Our target is ThiS from Chloroflexota, a small sulfur carrier in thiamine biosynthesis. The site spans a helix and the neighboring strands and loops, where hydrophobic side chains lie among polar and charged ones.

Here is the target sequence: MIKIVINGLEQEMPEATTVKSYLDEMGFVGNYVAVAINGNIIDRKSFPEICFSNNDIVEIVRPVGGG

And here is our starting nanobody: QVQLVESGGGLVQAGGSLRLSCAASGRIFSLFNFGWFRQAQGKEREFVATIRAGSGTTYYTNSVKGRFTISRDDATNTVYLQMNSLKPEDTAIYYCAAAPAVIGFRPDDEEDYNYWGQGTQVTVSS

This is the structural model for those sequences.
């Protein structure tokens, strides 16, 4: 288990959890989001490959807010 | 995936009170913002109230401020809308909605919510 902070909320999750698997579990289907890990923006193409690490600080942001 | 089921709707006299419940299934209840929307016959669905994940900050549409209170109970994975001093114009189908916490969330914009319940009817008679 790793501990990370996503949008200011502490969470525990299995090691090797990918960005894509997290977004799918939370139900971001149909919404495009930007993801930054420790201040570094993650390319959307890399979401299935990038895993969260212990103590990561993650921000998930809606890049277009106005319909 | 999150599933939402509303209950507690019904017929009530003006000036009365009613408490709506929204049971949420899913293991990440604490990570979601929840909202109530309503749709009167012949009108567009409108924002009623939101409660944010984490902080628990609440927002209300002006017409319900002071009369409606949104709350959440993490022990039962349930969101509530306490409706007091009900008026005939509060008659509508009330929908529970959920959105995962995200930077840039707009609580009064229905397009920001990912999950929706089936609705429960509230009818306020004069």
């Amino acid at each position: 288990m790793i501990k990370i902070v996503i949008n200011g909320l502490e969470q525990e999750m299995p090691e090797a959890t990918t960005v894509k698997s997290y977004l799918d579990e939370m139900g971001f289907v149909g919404n495009y989001v930007a993801v930054a890990i420790n201040g570094n923006i993650i390319d959307r193409k890399s979401f299935p490959e990038i895993c969260f690490s212990n103590n990561d600080i993650v921000e998930i942001v809606r890049p277009v807010g106005g319909g | 995936q999150v599933q939402l089921v509303e209950s507690g709707g019904g017929l009530v006299q003006a000036g009365g009170s009613l408490r709506l419940s929204c049971a949420a299934s899913g293991r990440i209840f604490s990570l979601f913002n929840f909202g109530w929307f309503r749709q009167a016959q012949g009108k567009e669905r409108e924002f009623v109230a939101t409660i944010r994940a984490g902080s628990g900050t609440t927002y209300y549409t002006n017409s319900v401020k002071g009369r409606f209170t949104i709350s959440r109970d993490d022990a039962t994975n349930t969101v509530y809308l306490q409706m007091n001093s009900l008026k005939p114009e509060d008659t509508a189908i009330y929908y529970c909605a959920a959105a995962p916490a995200v930077i840039g969330f707009r609580p009064d914009d229905e397009e920001d919510y990912n999950y929706w319940g089936q609705g429960t009817q509230v009818t306020v008679s004069s």

We number each chain sequentially, without an antibody scheme. Every structure here, and every change in affinity or lack of one, is computed rather than measured.

At the start, the binder's CDR1 meets target L9, Q11, E25 and M26. Its CDR3 runs across target M26, G27 and F28 to N7 and the stretch from E59 to R62. Each design adds mutations to the running best and is compared with it.

## Design 1: R27G, A53V, P100E

We begin with R27G in CDR1, A53V in CDR2 and P100E in CDR3. Predicted affinity is much lower, and the binder cannot be placed reliably. Previously, R27 forms a salt bridge with target E25, A53 grazes target L9, and P100 rests on target M26 and F28. Losing the bridge or burying a charge could each be responsible.

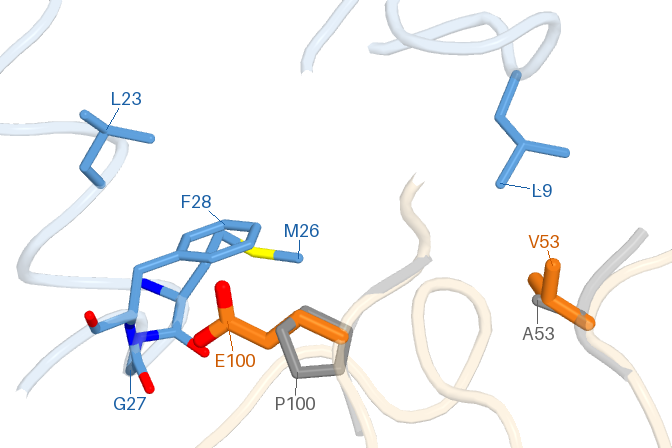
P100E and A53V are laid onto the earlier pose near target L9, M26 and F28, with old side chains gray, new ones orange and target residues blue. The close-ups each come from a single predicted structure, whose polar contacts are dashed; the text goes by what most predictions agree on, which may be fewer bonds.

## Design 2: P100E, I103E

Pairing P100E with I103E in CDR3 also gives much lower predicted affinity, with no dependable pose. The original I103 lies against target N7, E59 and V61, and its backbone hydrogen bonds to those of I60 and R62. A glutamate here may be repelled by target E59, though we cannot separate its effect from P100E.

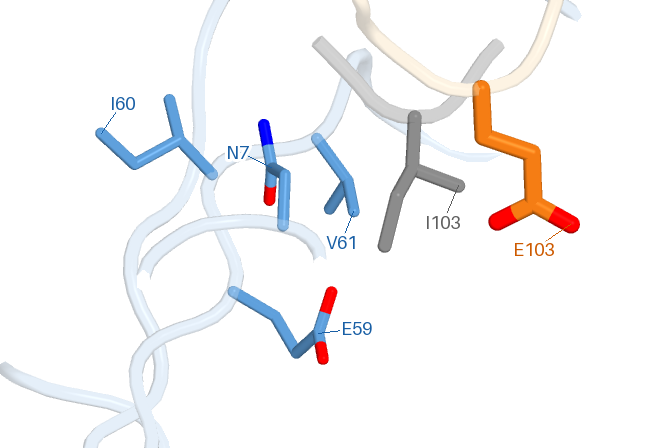
I103E is shown with target N7, E59, I60 and V61.

## Design 3: R27K, F32Y, P100H, Y115H

Now we combine R27K and F32Y in CDR1 with P100H and Y115H in CDR3. Predicted affinity is far lower. The original residues all meet the target between E25 and F28, with binder F32 on M26 and binder Y115 on G27. Without a credible new pose, we cannot tell which disturbance matters.

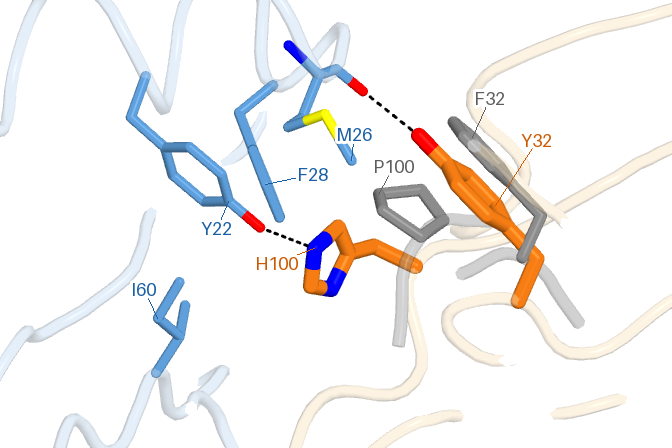
P100H and F32Y appear beside target Y22, M26, F28 and I60.

## Design 4: R27V

With R27V alone, predicted affinity is much lower and the pose is uncertain. Valine has neither the reach nor the charge to pair with target E25, so that salt bridge probably helps hold the starting arrangement together.

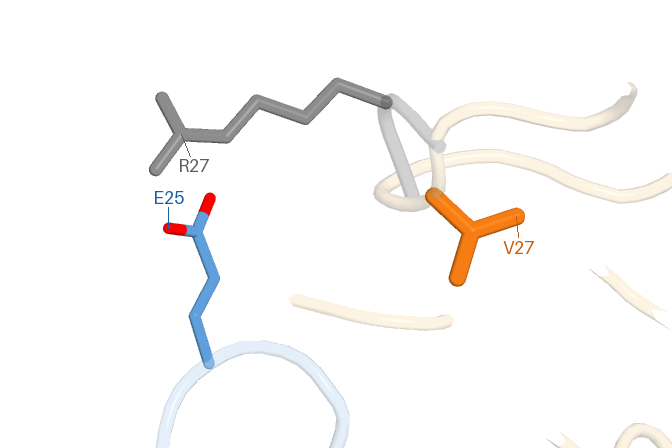
R27V is shown next to target E25.

## Design 5: G104F, N114S

Next come G104F and N114S, both in CDR3, and predicted affinity is higher. Where glycine only brushes target R62, phenylalanine lies against target V61 and V64. S114 keeps the hydrogen bond to the backbone of target G27, and binder R106 gains contact with target R62. The added hydrophobic contact is a plausible cause, although neither mutation is tested alone. We carry both forward.

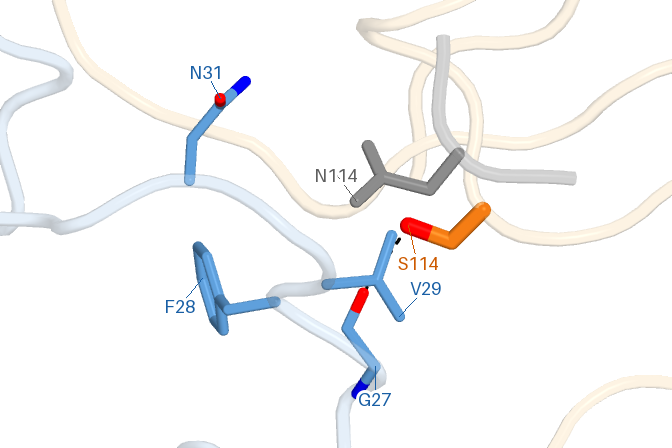
N114S appears with target G27, F28, V29 and N31.

## Design 6: S30H, A101T, I103V, S114N

S30H in CDR1, with A101T, I103V and S114N in CDR3, leaves predicted affinity lower. H30 hardly reaches the target, and the hydrogen bonds at the other mutated positions survive. But the shorter V103 gives up packing against target N7 and E59, and binder R106 leaves target R62. These losses may outweigh a new contact between binder I28 and target M26.

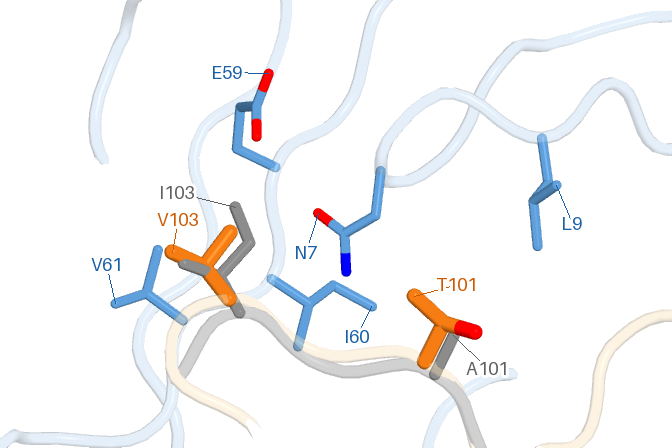
I103V and A101T are shown with target N7, L9 and E59 to V61.

## Design 7: P100L, F104D

For P100L with F104D, predicted affinity is far lower, and no reliable pose emerges. In the running best, P100 fits against target M26, G27 and F28, while F104 covers target V61 and V64. Leucine removes proline's backbone constraint and aspartate removes a hydrophobic ring; either could matter.

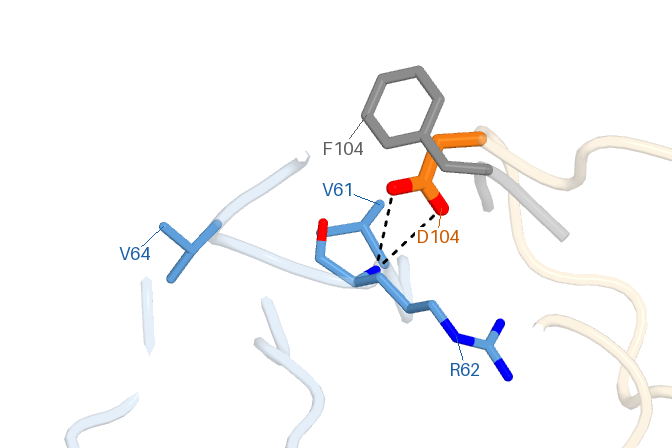
F104D appears near target V61, R62 and V64.

## Design 8: F32M, I103L

Here we make F32M in CDR1 and I103L in CDR3. Predicted affinity comes out lower. L103 retains isoleucine's contacts, whereas M32 only skims target M26, which suggests the flat ring fits better. Binder I28 again picks up target M26 while binder R106 loses target R62, so the cause may be shared.

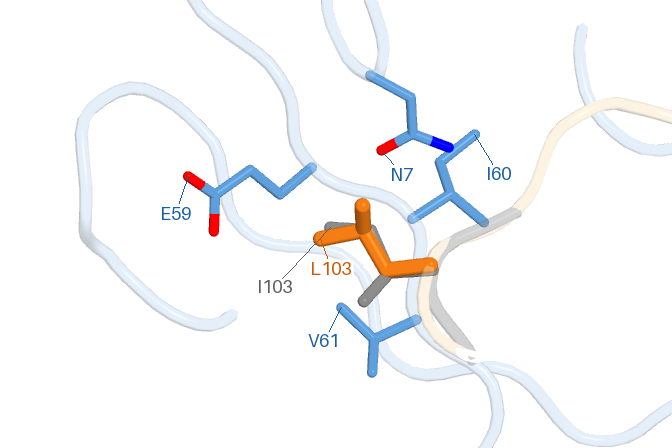
I103L is shown against target N7, E59, I60 and V61.

## Design 9: P100M

P100M by itself makes predicted affinity much lower, leaving no trustworthy pose. Methionine is hydrophobic and should be chemically at home by target M26 and F28. We can infer that this position needs something more specific, probably proline's compact shape or its restraint on the loop.

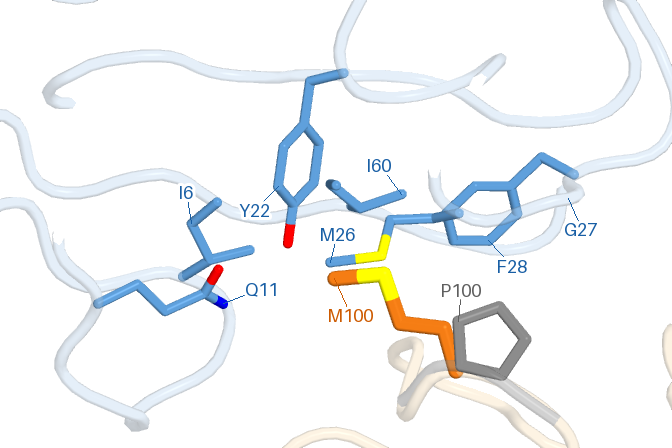
P100M appears among target residues including Y22, M26, F28 and I60.

## Design 10: I28W, L31H, R52S, F104D

We now try I28W and L31H in CDR1, R52S in CDR2 and F104D in CDR3. Predicted affinity is higher, and this becomes the running best.

The pose shifts. I28 has no steady contact, but tryptophan spreads its broad ring over target M13, P14, Y22 and E25. L31 simply packs against target L9, Q11 and M26; histidine packs against Q11, Y22 and M26 while hydrogen bonding to Q11, Y22 and the backbone of E12. A polar ring seems well suited to this mixed surface.

D104 trades the target valines for a salt bridge and a backbone hydrogen bond with target R62, and position 52 stays out of contact. Binder Q1 and S30 gain hydrogen bonds to target E25 and Q11, respectively, while binder V102 leaves target V61 and R62. Notice that binder R27 loses its salt bridge, which this pose can apparently spare.

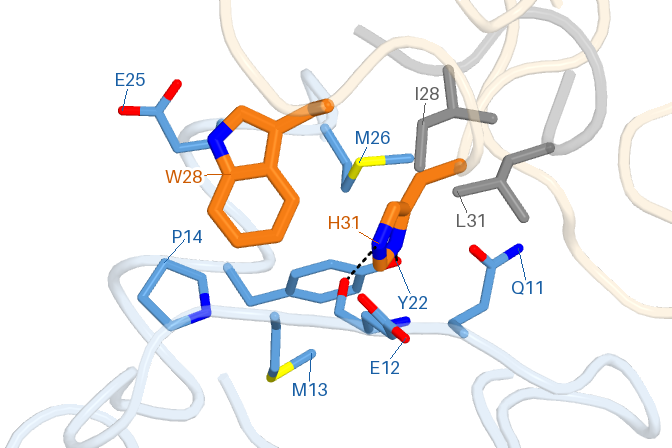
L31H and I28W are shown with target Q11 to P14, Y22, E25 and M26.

## Design 11: A53T

A single CDR2 mutation, A53T, gives higher predicted affinity. Alanine only grazes target L9 and Q11, while threonine settles against L9. Its extra bulk probably fills a small gap, and we keep it.

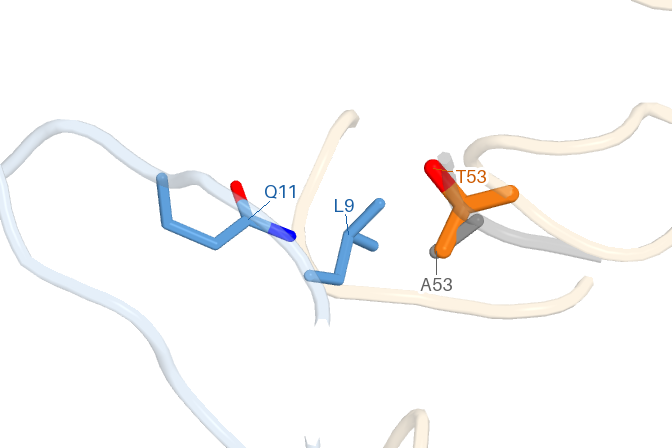
A53T appears beside target L9 and Q11.

## Design 12: H31R, F32Y, T53S

With H31R, F32Y and T53S, predicted affinity is much lower. R31 still hydrogen bonds to target Q11 but loses histidine's contacts with target Y22 and M26. S53 lets go of target L9, and binder W28 loses target M13. Y32 adds a hydrogen bond to the backbone of target M26, apparently too little to compensate.

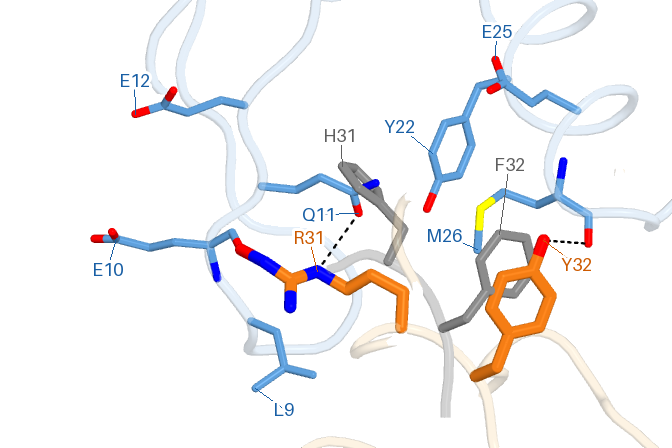
H31R and F32Y are shown with target L9 to E12, Y22, E25 and M26.

## Design 13: S114D, Y115G

At the end of CDR3 we make S114D and Y115G, and predicted affinity is far lower. Y115 lies along target E25 to G27 and hydrogen bonds to the backbones of D24, E25 and G27. Glycine keeps none of this, which is the likely cost. D114 gains a salt bridge to target R62, but gives up serine's hydrogen bond to target M26, and binder D112 loses its own bridge to R62.

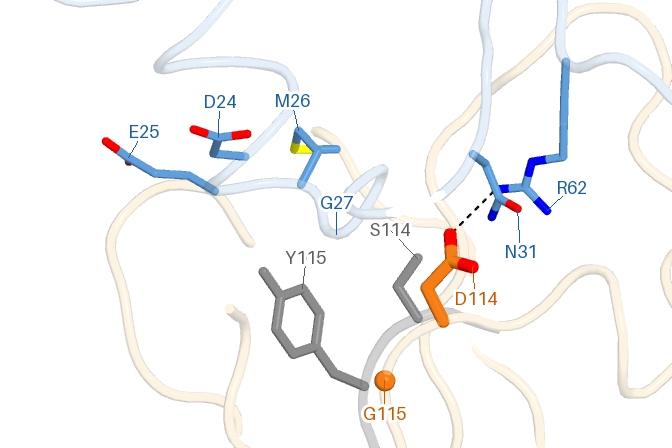
S114D and Y115G appear with target D24 to G27 and R62.

## Design 14: S30T, V102F, F105Y

Now take S30T in CDR1 with V102F and F105Y in CDR3. Predicted affinity is higher, and all three are carried forward. V102 packs only against target F28; phenylalanine reaches target Y22, L23, M26, F28 and I60, and adds a backbone hydrogen bond with N7.

Filling that hydrophobic patch is the likeliest explanation, since T30 preserves serine's hydrogen bonds to target Q11 and Y105 makes no lasting contact. Still, V102F is never tested alone. Meanwhile, binder I103 exchanges target N7 for F28, and binder T53 loses target L9.

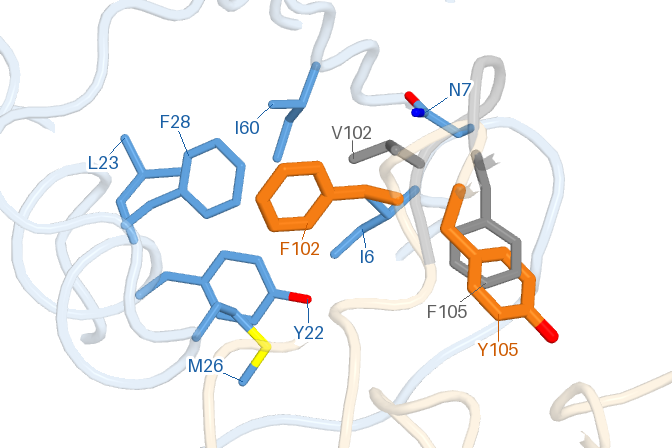
V102F and F105Y are shown with target N7, Y22, L23, M26, F28 and I60.

## Design 15: R27K, F32Y, R106K, D112T

Combining R27K and F32Y with CDR3's R106K and D112T yields lower predicted affinity. K27 rests on target P14, as arginine now does, and Y32 adds a hydrogen bond to the backbone of target E25. K106 avoids arginine's like-charge encounter with target R62, but T112 loses the salt bridge there. That loss may contribute, along with binder F102 slipping off target L23.

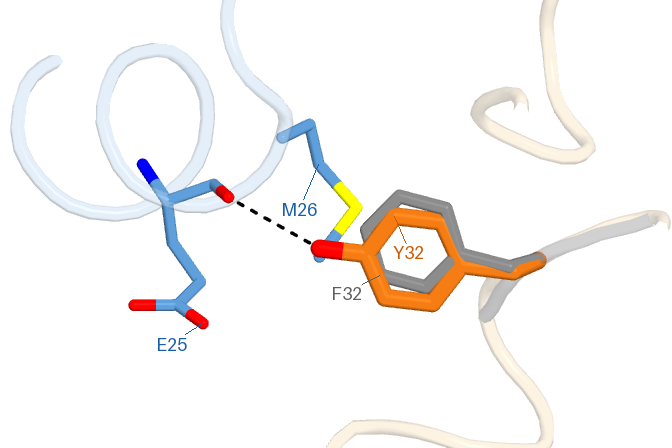
F32Y appears beside target E25 and M26.

## Design 16: W28I, D104P, S114N

For W28I, D104P and S114N, predicted affinity is much lower. Of tryptophan's broad footprint, isoleucine retains only target E25, which probably explains much of the drop. D104 by now only brushes target R62, though proline could alter the loop, and N114 keeps the hydrogen bond to target M26. Binder T30 also loses a hydrogen bond to target Q11.

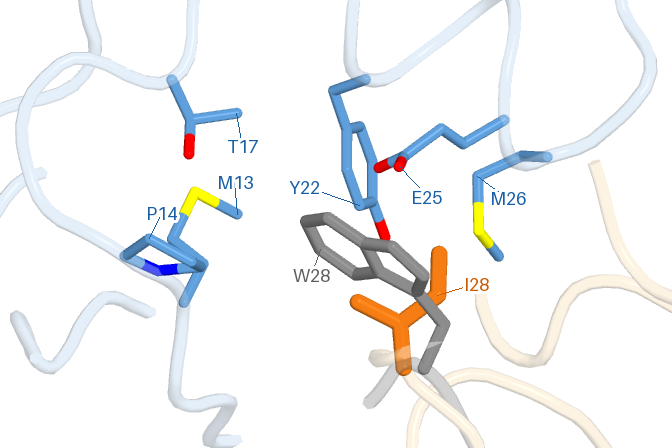
W28I is shown with target M13, P14, T17, Y22, E25 and M26.

## Design 17: R27L, F32Y

R27L and F32Y together in CDR1 send predicted affinity far lower. Leucine loses target P14 and scarcely reaches E25, while Y32 stays on target M26 and hydrogen bonds to the E25 backbone. Binder T30 loses a hydrogen bond to target Q11, and binder Y115 its packing against target E25. Perhaps arginine helps position CDR1, but these modest changes do not fully explain so large a drop.

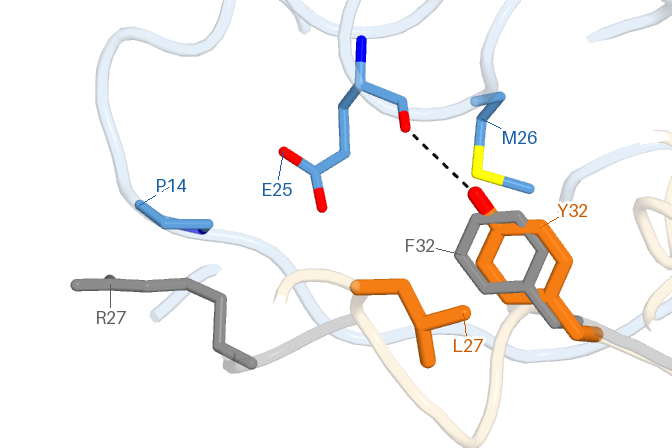
F32Y and R27L appear with target P14, E25 and M26.

## Design 18: F32H, R106M, S114L

With F32H, R106M and S114L, predicted affinity is lower. H32 still meets target M26, and M106 has no steady contact. L114 packs against target G27 and F28, but cannot make serine's hydrogen bond to the M26 backbone. That may be a poor trade, and binder F102 again loses target L23.

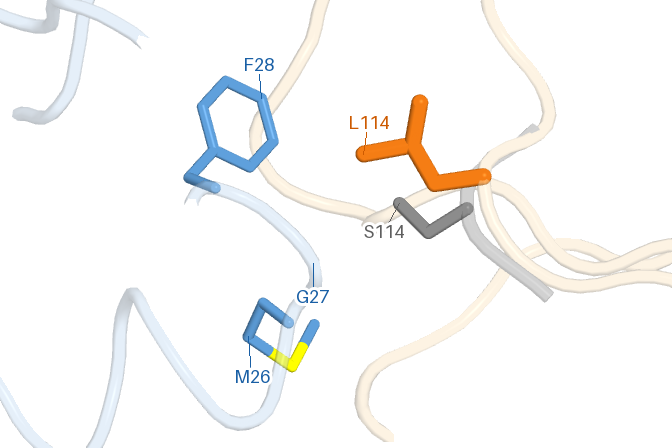
S114L is shown beside target M26, G27 and F28.

## What this target wants

The best overall is design 14, with predicted affinity much higher than at the start. It carries I28W, S30T, L31H, R52S, A53T, V102F, G104D, F105Y and N114S.

Here is its sequence: QVQLVESGGGLVQAGGSLRLSCAASGRWFTHFNFGWFRQAQGKEREFVATISTGSGTTYYTNSVKGRFTISRDDATNTVYLQMNSLKPEDTAIYYCAAAPAFIDYRPDDEEDYSYWGQGTQVTVSS

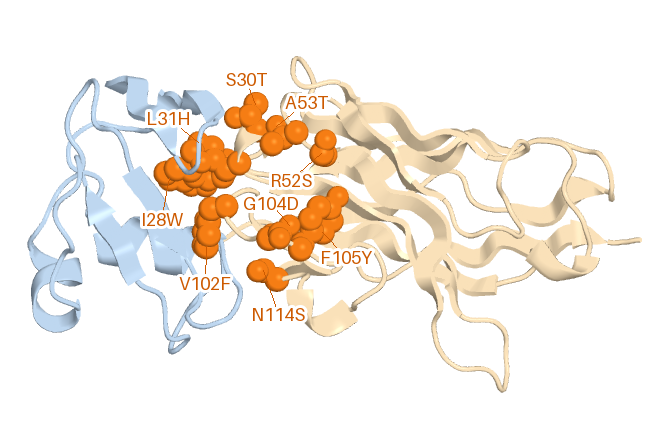
The whole complex shows the target in pale blue and the binder in pale orange, with side chains that differ from the start as orange spheres.

The predictions favor a binder that surrounds target Y22, M26 and F28 with rings: a broad aromatic at binder position 28, phenylalanines at 32 and 102, and proline at 100, with isoleucine alongside at 103. Around these they favor hydrogen bonding, from binder T30 to target Q11, binder H31 to target Q11 and Y22, and binder S114 and Y115 to the backbone at the end of the target helix. An acid at binder 112 complements target R62. Threonine at binder 53 helps when introduced, although its contact later disappears.

The predictions argue against replacing binder P100 or R27, shrinking W28 or Y115, or exchanging H31 for arginine. Every design that replaces binder F32 or I103 also has lower predicted affinity, though always alongside other mutations. Since most mutations come in groups, these preferences are largely inferences, but together they favor filling the hydrophobic patch while keeping the hydrogen bonds around its edge.